# Interface mutations in an antibody Fv against a ribosome-associated protein

The target is a ribosome-associated protein from the Terrabacteria group, possibly a single domain of it.

Target sequence: MQEIRIHTEYIKLTQFLKWANIAATGSEANQMIRSGMVKVNGQVELRRGRKLYPGDCVEVKGAGLYCVIGGGSAEGASEGIDPEQLQKLPES

Starting antibody Fv: VH: QVQLQQSGPRLVRPSQTLSLTCAISGDSVSATLSLWSWIRQSPSRGLEWLGRTFYTTDWHNDYAVSVKSRITVNPDTSRNQFTLQLNSVTPEDTALYYCARGFGKDEGDHHEDFEYWGQGTLVTVSS VL: QSALTQPASVSGSPGQSITISCTGTSSDVRNEDLVNWYQQHPDKAPKVLLYEASKRASGVSSRFSGSKSGNTASLTISGLQAEDQADYHCSSYTNNGQLVFGGGTKLTVL

Folding the sequences together gives this model.
Amino acid sequence: MQEIRIHTEYIKLTQFLKWANIAATGSEANQMIRSGMVKVNGQVELRRGRKLYPGDCVEVKGAGLYCVIGGGSAEGASEGIDPEQLQKLPES
Amino acid sequence: QVQLQQSGPRLVRPSQTLSLTCAISGDSVSATLSLWSWIRQSPSRGLEWLGRTFYTTDWHNDYAVSVKSRITVNPDTSRNQFTLQLNSVTPEDTALYYCARGFGKDEGDHHEDFEYWGQGTLVTVSS
Amino acid sequence: QSALTQPASVSGSPGQSITISCTGTSSDVRNEDLVNWYQQHPDKAPKVLLYEASKRASGVSSRFSGSKSGNTASLTISGLQAEDQADYHCSSYTNNGQLVFGGGTKLTVL
């Protein structure tokens, strides 16, 4: 189980898969979701725009369990990269 | 166009298994991203989603927590249908049961917008 | 209690606008973008009106519109007509991915 810190209120599922380095591109993330490889809180999730909040856990077939944790910015983000800002990058 | 036709007994004794069938025309039970669900409705509980079966690269099932220990939803590709089995029923399981297809078009995010519903089967659980 | 709260009943006169709310009762329901709305006439299956909070299903009149703010989604019916008298249900997902329905709202057209 890995903990993935976010610095915003939520992150969308496709962007989470990129942020956690499970998918290299938005297209790859979408394919993983639509093929049923991804569960959120124990249930298969097919919606790429599903919002994930601190406390949500994502299981990816073949990759494991990834749980979202909230980052109080005062505690210092582990990587210093804002997931919301990463989500604003152009998708291929 | 998709049509869903339900069948099954309307009276079930307490402690027995409630079994219903939903026959599908106009779509395949194994169609990609079609989510085949059972939903029930009663005056005291309103609408309740019970569970679903669906195919992507393999078969998946998701069940409501309230019935997870007693429910099975199975596809039948040879008959193009899906079934509900609810074990150990009590009078609280008396309800109008619907099958429904969740999923819209593949033009955006997928979600369970139940556009197609069966005709409903009122199942009474009573001695 | 349902994880989604709707008023038990609302009423309006022909030509008026009415709004039905659907509110997550706790932090367990935060997927307001995934709210669907259903209309149900007596003795009939529910019919989807809106999906993804505000998108109209095929063939649904533009008199039906939806919005969201925070944990609350709203269905607005403008130009109220006698045939709009029905039960209205919302649905969404819990944080654990469980599909849930609101308790339903009976709309009476006066």

The site consists mostly of loops. It runs from helical R34 and S35 through a stretch containing V44, L46, R47, R48 and G49, and on to Y53, D56 and K61. Binder residues are labelled heavy or light, and unlabelled residues belong to the target. Numbering is sequential along each chain and follows no antibody scheme.

All structures and effects on binding are computed estimates, and none is measured. The starting Fv, which has no reliably predicted position on the target, is the initial working design.

## 1. Heavy G108S

The predicted affinity of the heavy G108S mutant probably stays level with that of the working design. Serine adds a hydroxyl and restricts the CDR-H3 backbone, but neither version docks convincingly, so there are no contacts to compare. Glycine is retained.

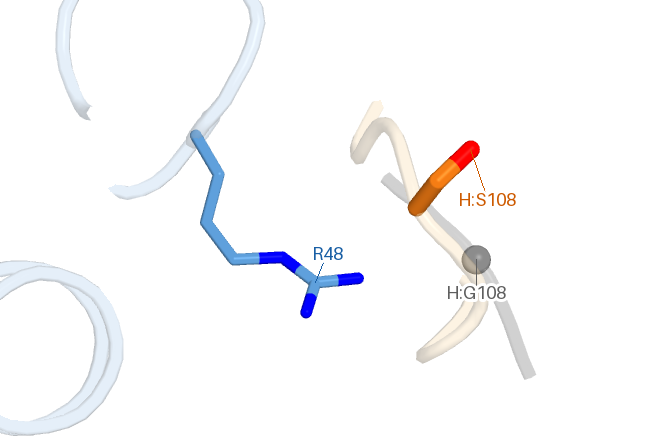
Heavy G108S near target R48, with the old binder superposed on the new pose (old side chain gray, new orange, target residues blue). Dashes in these pictures mark polar contacts in a single prediction; only those that persist from model to model count as bonds in the text.

## 2. Light N95S

With light N95S, predicted binding is likely on par with the working design. Exchanging one small polar residue for another in CDR-L3 leaves the placement of the Fv unresolved, and the mutation is set aside.

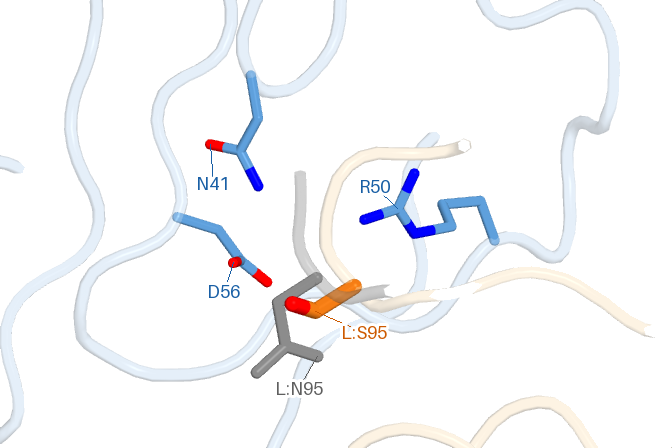
Light N95S with target N41, R50 and D56.

## 3. Heavy D58E/H110D

The Fv with heavy D58E/H110D is expected to bind more avidly than the working design, and both mutations are carried forward. A well-defined complex now emerges. In CDR-H3, heavy D110 forms salt bridges with R34 and R48, lies against R47 and R48, and hydrogen-bonds to the backbone of R48 and G49. Heavy E58, in CDR-H2, only grazes K61.

A carboxylate suits arginines and backbone amides better than a largely neutral histidine does. The aspartate is therefore the more plausible contributor, although neither mutation is tested alone.

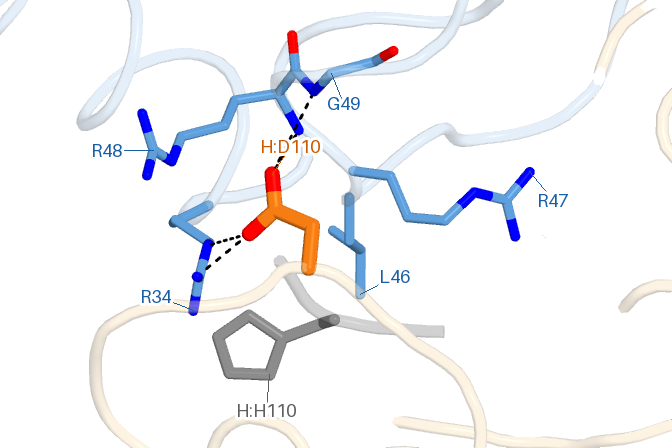
Heavy H110D with target R34, L46, R47, R48 and G49.

## 4. Heavy T56V/light R30L

Heavy T56V/light R30L is predicted to be a setback and is discarded. In the working design, heavy T56 of CDR-H2 rests against S35 and G36 and hydrogen-bonds to the S35 backbone. Light R30 of CDR-L1 forms a salt bridge with D56, lies against Y53 and hydrogen-bonds to it through its own backbone.

The mutant lacks both the hydroxyl and the positive charge, and it cannot be placed reliably. Either loss could be responsible.

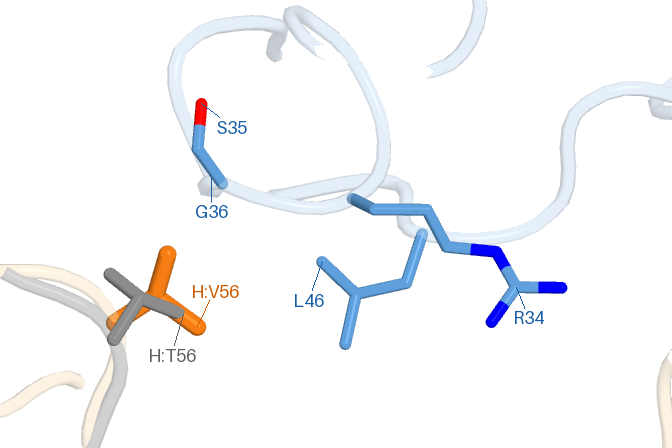
Heavy T56V, superposed on the earlier pose, with target R34, S35, G36 and L46.

## 5. Heavy L33A/light R30M

The computed effect of heavy L33A/light R30M, judged against the working design, is a large reduction in binding. Alanine truncates the CDR-H1 leucine that contacts R34, while methionine cannot reproduce the salt bridge from light R30 to D56. No dependable complex is obtained, and the two effects cannot be separated. Neither mutation is kept.

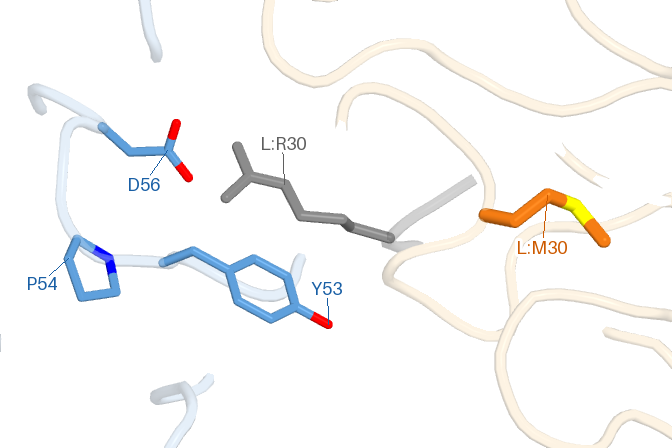
Light R30M, superposed on the earlier pose, with target Y53, P54 and D56.

## 6. Light L34E

The modelled affinity of the light L34E mutant probably sinks below that of the working design. Light L34, in CDR-L1, sits against R47. Glutamate might seem a natural partner for arginine, yet the docking becomes uncertain. This suggests that the position favors nonpolar contact with the arginine over an opposing charge. Leucine stays.

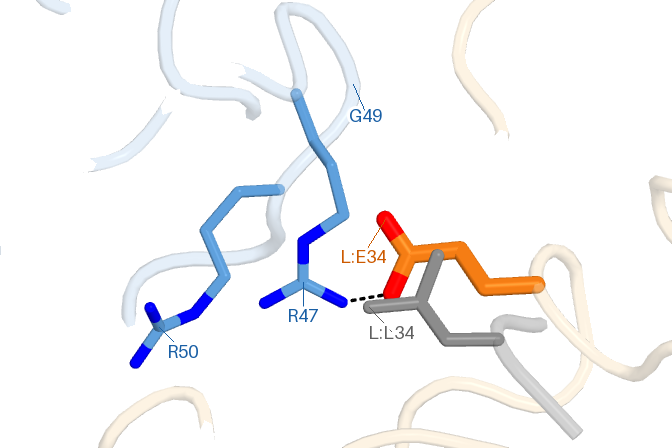
Light L34E with target R47, G49 and R50.

## 7. Heavy L33K

Heavy L33K yields a predicted looser binder than the working design and is dropped. The leucine contacts R34, whereas the lysine mutant has no settled orientation. Loss of the branched nonpolar surface may be the cause, perhaps compounded by a positive charge beside the arginine.

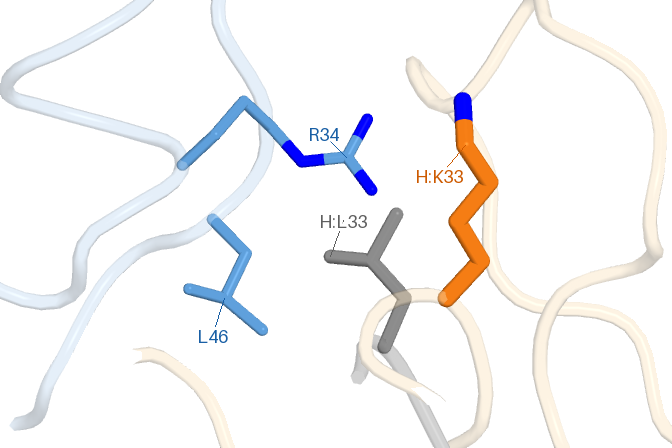
Heavy L33K with target R34 and L46.

## 8. Light R30S

The Fv with light R30S is expected to bind less avidly than the working design, so arginine remains. Serine is uncharged and probably too short to cover Y53 or reach D56, and the mutant's placement is unreliable. This single mutation supports a role for the arginine side chain, consistent with the paired mutants carrying leucine or methionine here.

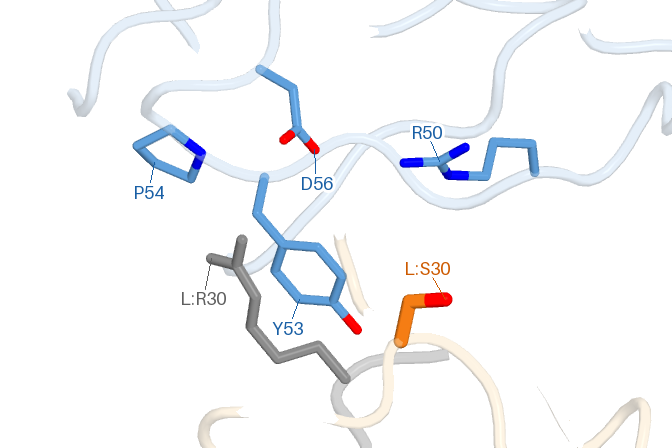
Light R30S with target R50, Y53, P54 and D56.

## 9. Heavy L33F

Heavy L33F is likely a setback for predicted binding and is not adopted. Phenylalanine preserves the nonpolar character of the leucine that meets R34, but the complex becomes ill-defined. Together with the lysine mutant and, less directly, the alanine mutant, this implies that size and shape matter as well as hydrophobicity.

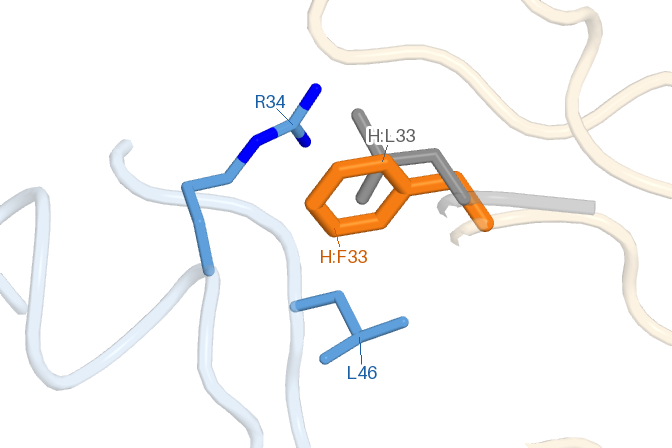
Heavy L33F with target R34 and L46.

## 10. Heavy T57I/E58R

Relative to the working design, the predicted effect of heavy T57I/E58R is a steep reduction in binding, and the pair is rejected. Heavy T57 and heavy E58 of CDR-H2 only brush S35 and K61, respectively, and the mutant gives no trustworthy complex. Arginine may repel K61, but such marginal contacts do not explain the size of the loss, and neither mutation is isolated.

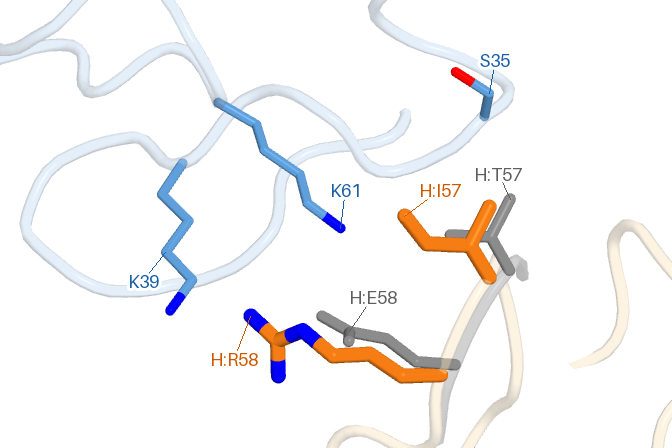
Heavy T57I/E58R, superposed on the earlier pose, with target S35, K39 and K61.

## 11. Heavy G104I

The predicted affinity of the heavy G104I mutant probably rises far above that of the working design, which it replaces. Glycine at this CDR-H3 position makes no persistent contact, whereas isoleucine lies against R47. Heavy D109 also gains contact with G49, including a hydrogen bond between their backbones. The branched side chain plausibly both buries nonpolar surface and steadies the loop.

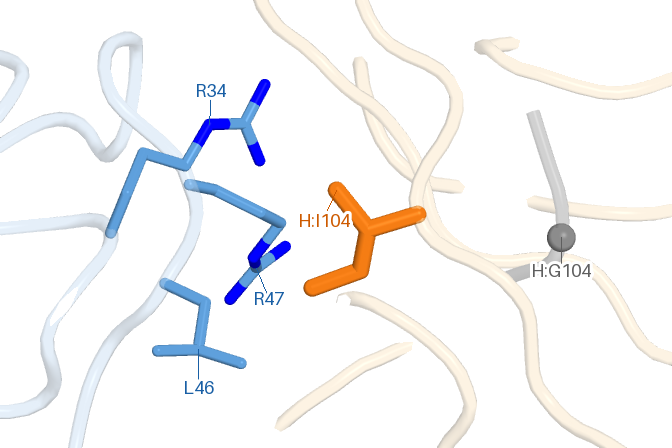
Heavy G104I with target R34, L46 and R47, the old binder superposed on the new pose.

## 12. Heavy L35Y

Heavy L35Y gives a predicted tighter binder than the working design and is carried forward. Leucine at this CDR-H1 position scarcely reaches L46, while the larger tyrosine rests against it.

CDR-H3 contacts also rearrange. R34 gains hydrogen bonds to the backbones of heavy D106 and heavy G108, and a salt bridge with heavy D109. Heavy D109 gives up its salt bridge with K12 and its backbone-to-backbone bond with G49, and heavy D106 loses its salt bridge with R48. The benefit may reflect fuller packing, the shift toward R34, or both.

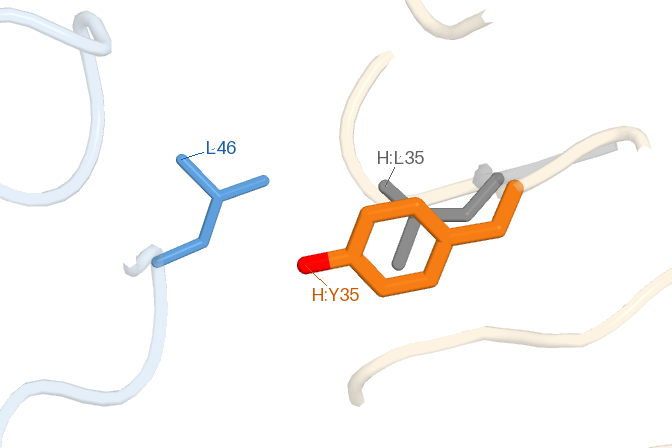
Heavy L35Y with target L46.

## 13. Light L34P

The Fv with light L34P is expected to bind less avidly than the working design, and leucine is kept. Proline retains only a glancing contact with R47. Light E32 gains contact with Y53, but the heavy G108 backbone loses its hydrogen bonds to R34 and R48. As with glutamate here, poorer nonpolar contact with R47 is a reasonable explanation, and proline may also distort CDR-L1.

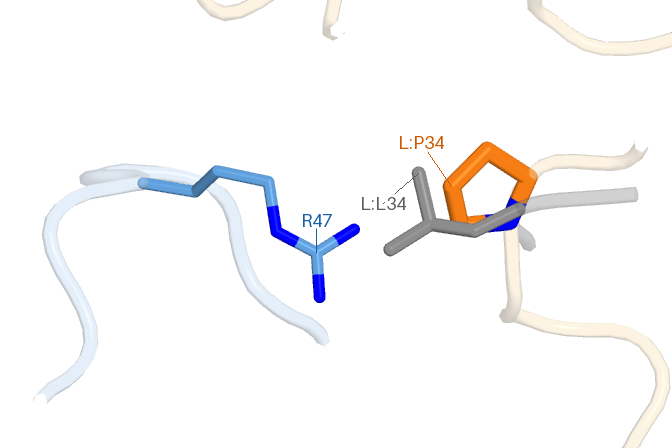
Light L34P with target R47.

## 14. Light N95I

Light N95I is predicted to make little difference, so the working design stands. Both residues hydrogen-bond to N41 through their backbone, which may explain the tolerance and is compatible with the earlier serine result. The backbone bond from heavy G108 to R34 disappears without evident cost.

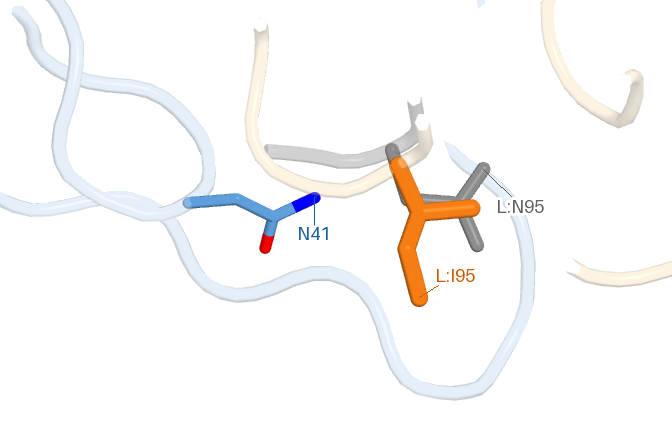
Light N95I with target N41.

## 15. Heavy D109Y

The modelled effect of heavy D109Y, judged against the working design, is a large reduction in binding. Heavy D109 by now holds the contacts first seen for heavy D110: salt bridges with R34 and R48, packing against R47 and R48, and hydrogen bonds to the R48 and G49 backbone.

Tyrosine makes no lasting contact. Backbone bonds from heavy D106 to R34 and from heavy G108 to R34 and R48 also vanish. Heavy D110 regains contact with R47 and R48, apparently too little to replace the lost charge pairing. Aspartate is retained.

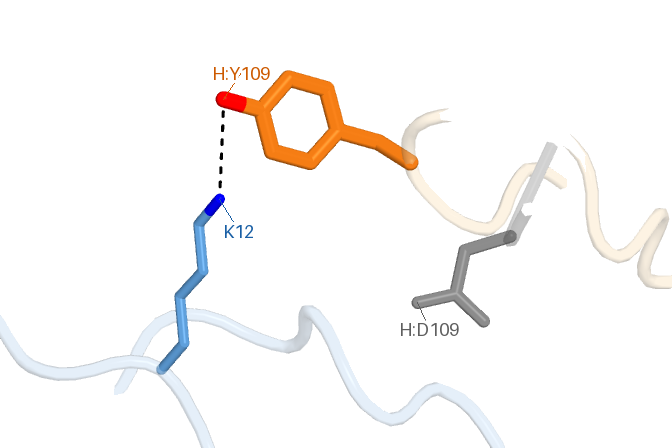
Heavy D109Y with target K12, the old binder superposed on the new pose.

## The resulting design and the preferences of the site

The best design overall carries heavy L35Y/D58E/G104I/H110D with an unchanged light chain. It is predicted to bind far better than the start, through a confidently modelled interface.

Final sequence: VH: QVQLQQSGPRLVRPSQTLSLTCAISGDSVSATLSYWSWIRQSPSRGLEWLGRTFYTTEWHNDYAVSVKSRITVNPDTSRNQFTLQLNSVTPEDTALYYCARGFIKDEGDDHEDFEYWGQGTLVTVSS VL: QSALTQPASVSGSPGQSITISCTGTSSDVRNEDLVNWYQQHPDKAPKVLLYEASKRASGVSSRFSGSKSGNTASLTISGLQAEDQADYHCSSYTNNGQLVFGGGTKLTVL

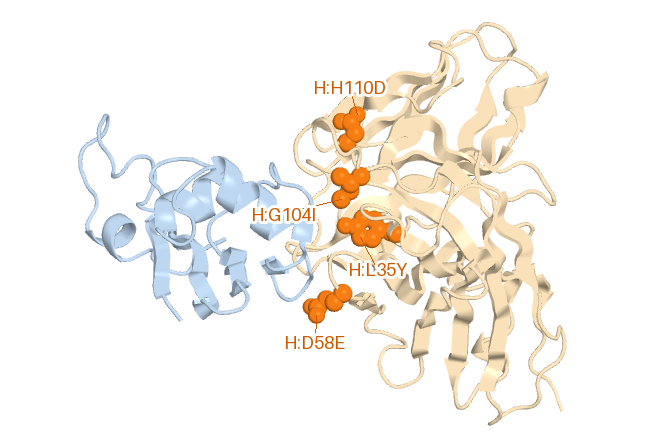
The final complex, with the target pale blue, the binder pale orange and side chains that differ from the start as orange spheres.

The predictions favor an acidic CDR-H3 facing R34 and R48. Heavy D109 is central, supported by a salt bridge from heavy D106 and by hydrogen bonds from the loop backbone. Heavy D110 arrives in a favorable pair but is not among the final contacts.

Beside this charged center, the site favors well-fitted packing: isoleucine at heavy 104 against L46 and R47, tyrosine at heavy 35 against L46, and leucines at heavy 33 and light 34 against R34 and R47, respectively. Heavy F54 covers V44 and L46 but is untested. Further out, light 30 favors arginine for Y53 and D56. Heavy T56 hydrogen-bonds to S35 and heavy E58 now forms a salt bridge with K61, although both are varied only in pairs.

The changes to avoid are an aromatic in place of heavy D109, loss of light R30, charged or differently shaped replacements for heavy L33 and light L34, and possibly a positive charge near K61. Light 95, which engages the target through its backbone, appears to allow more freedom.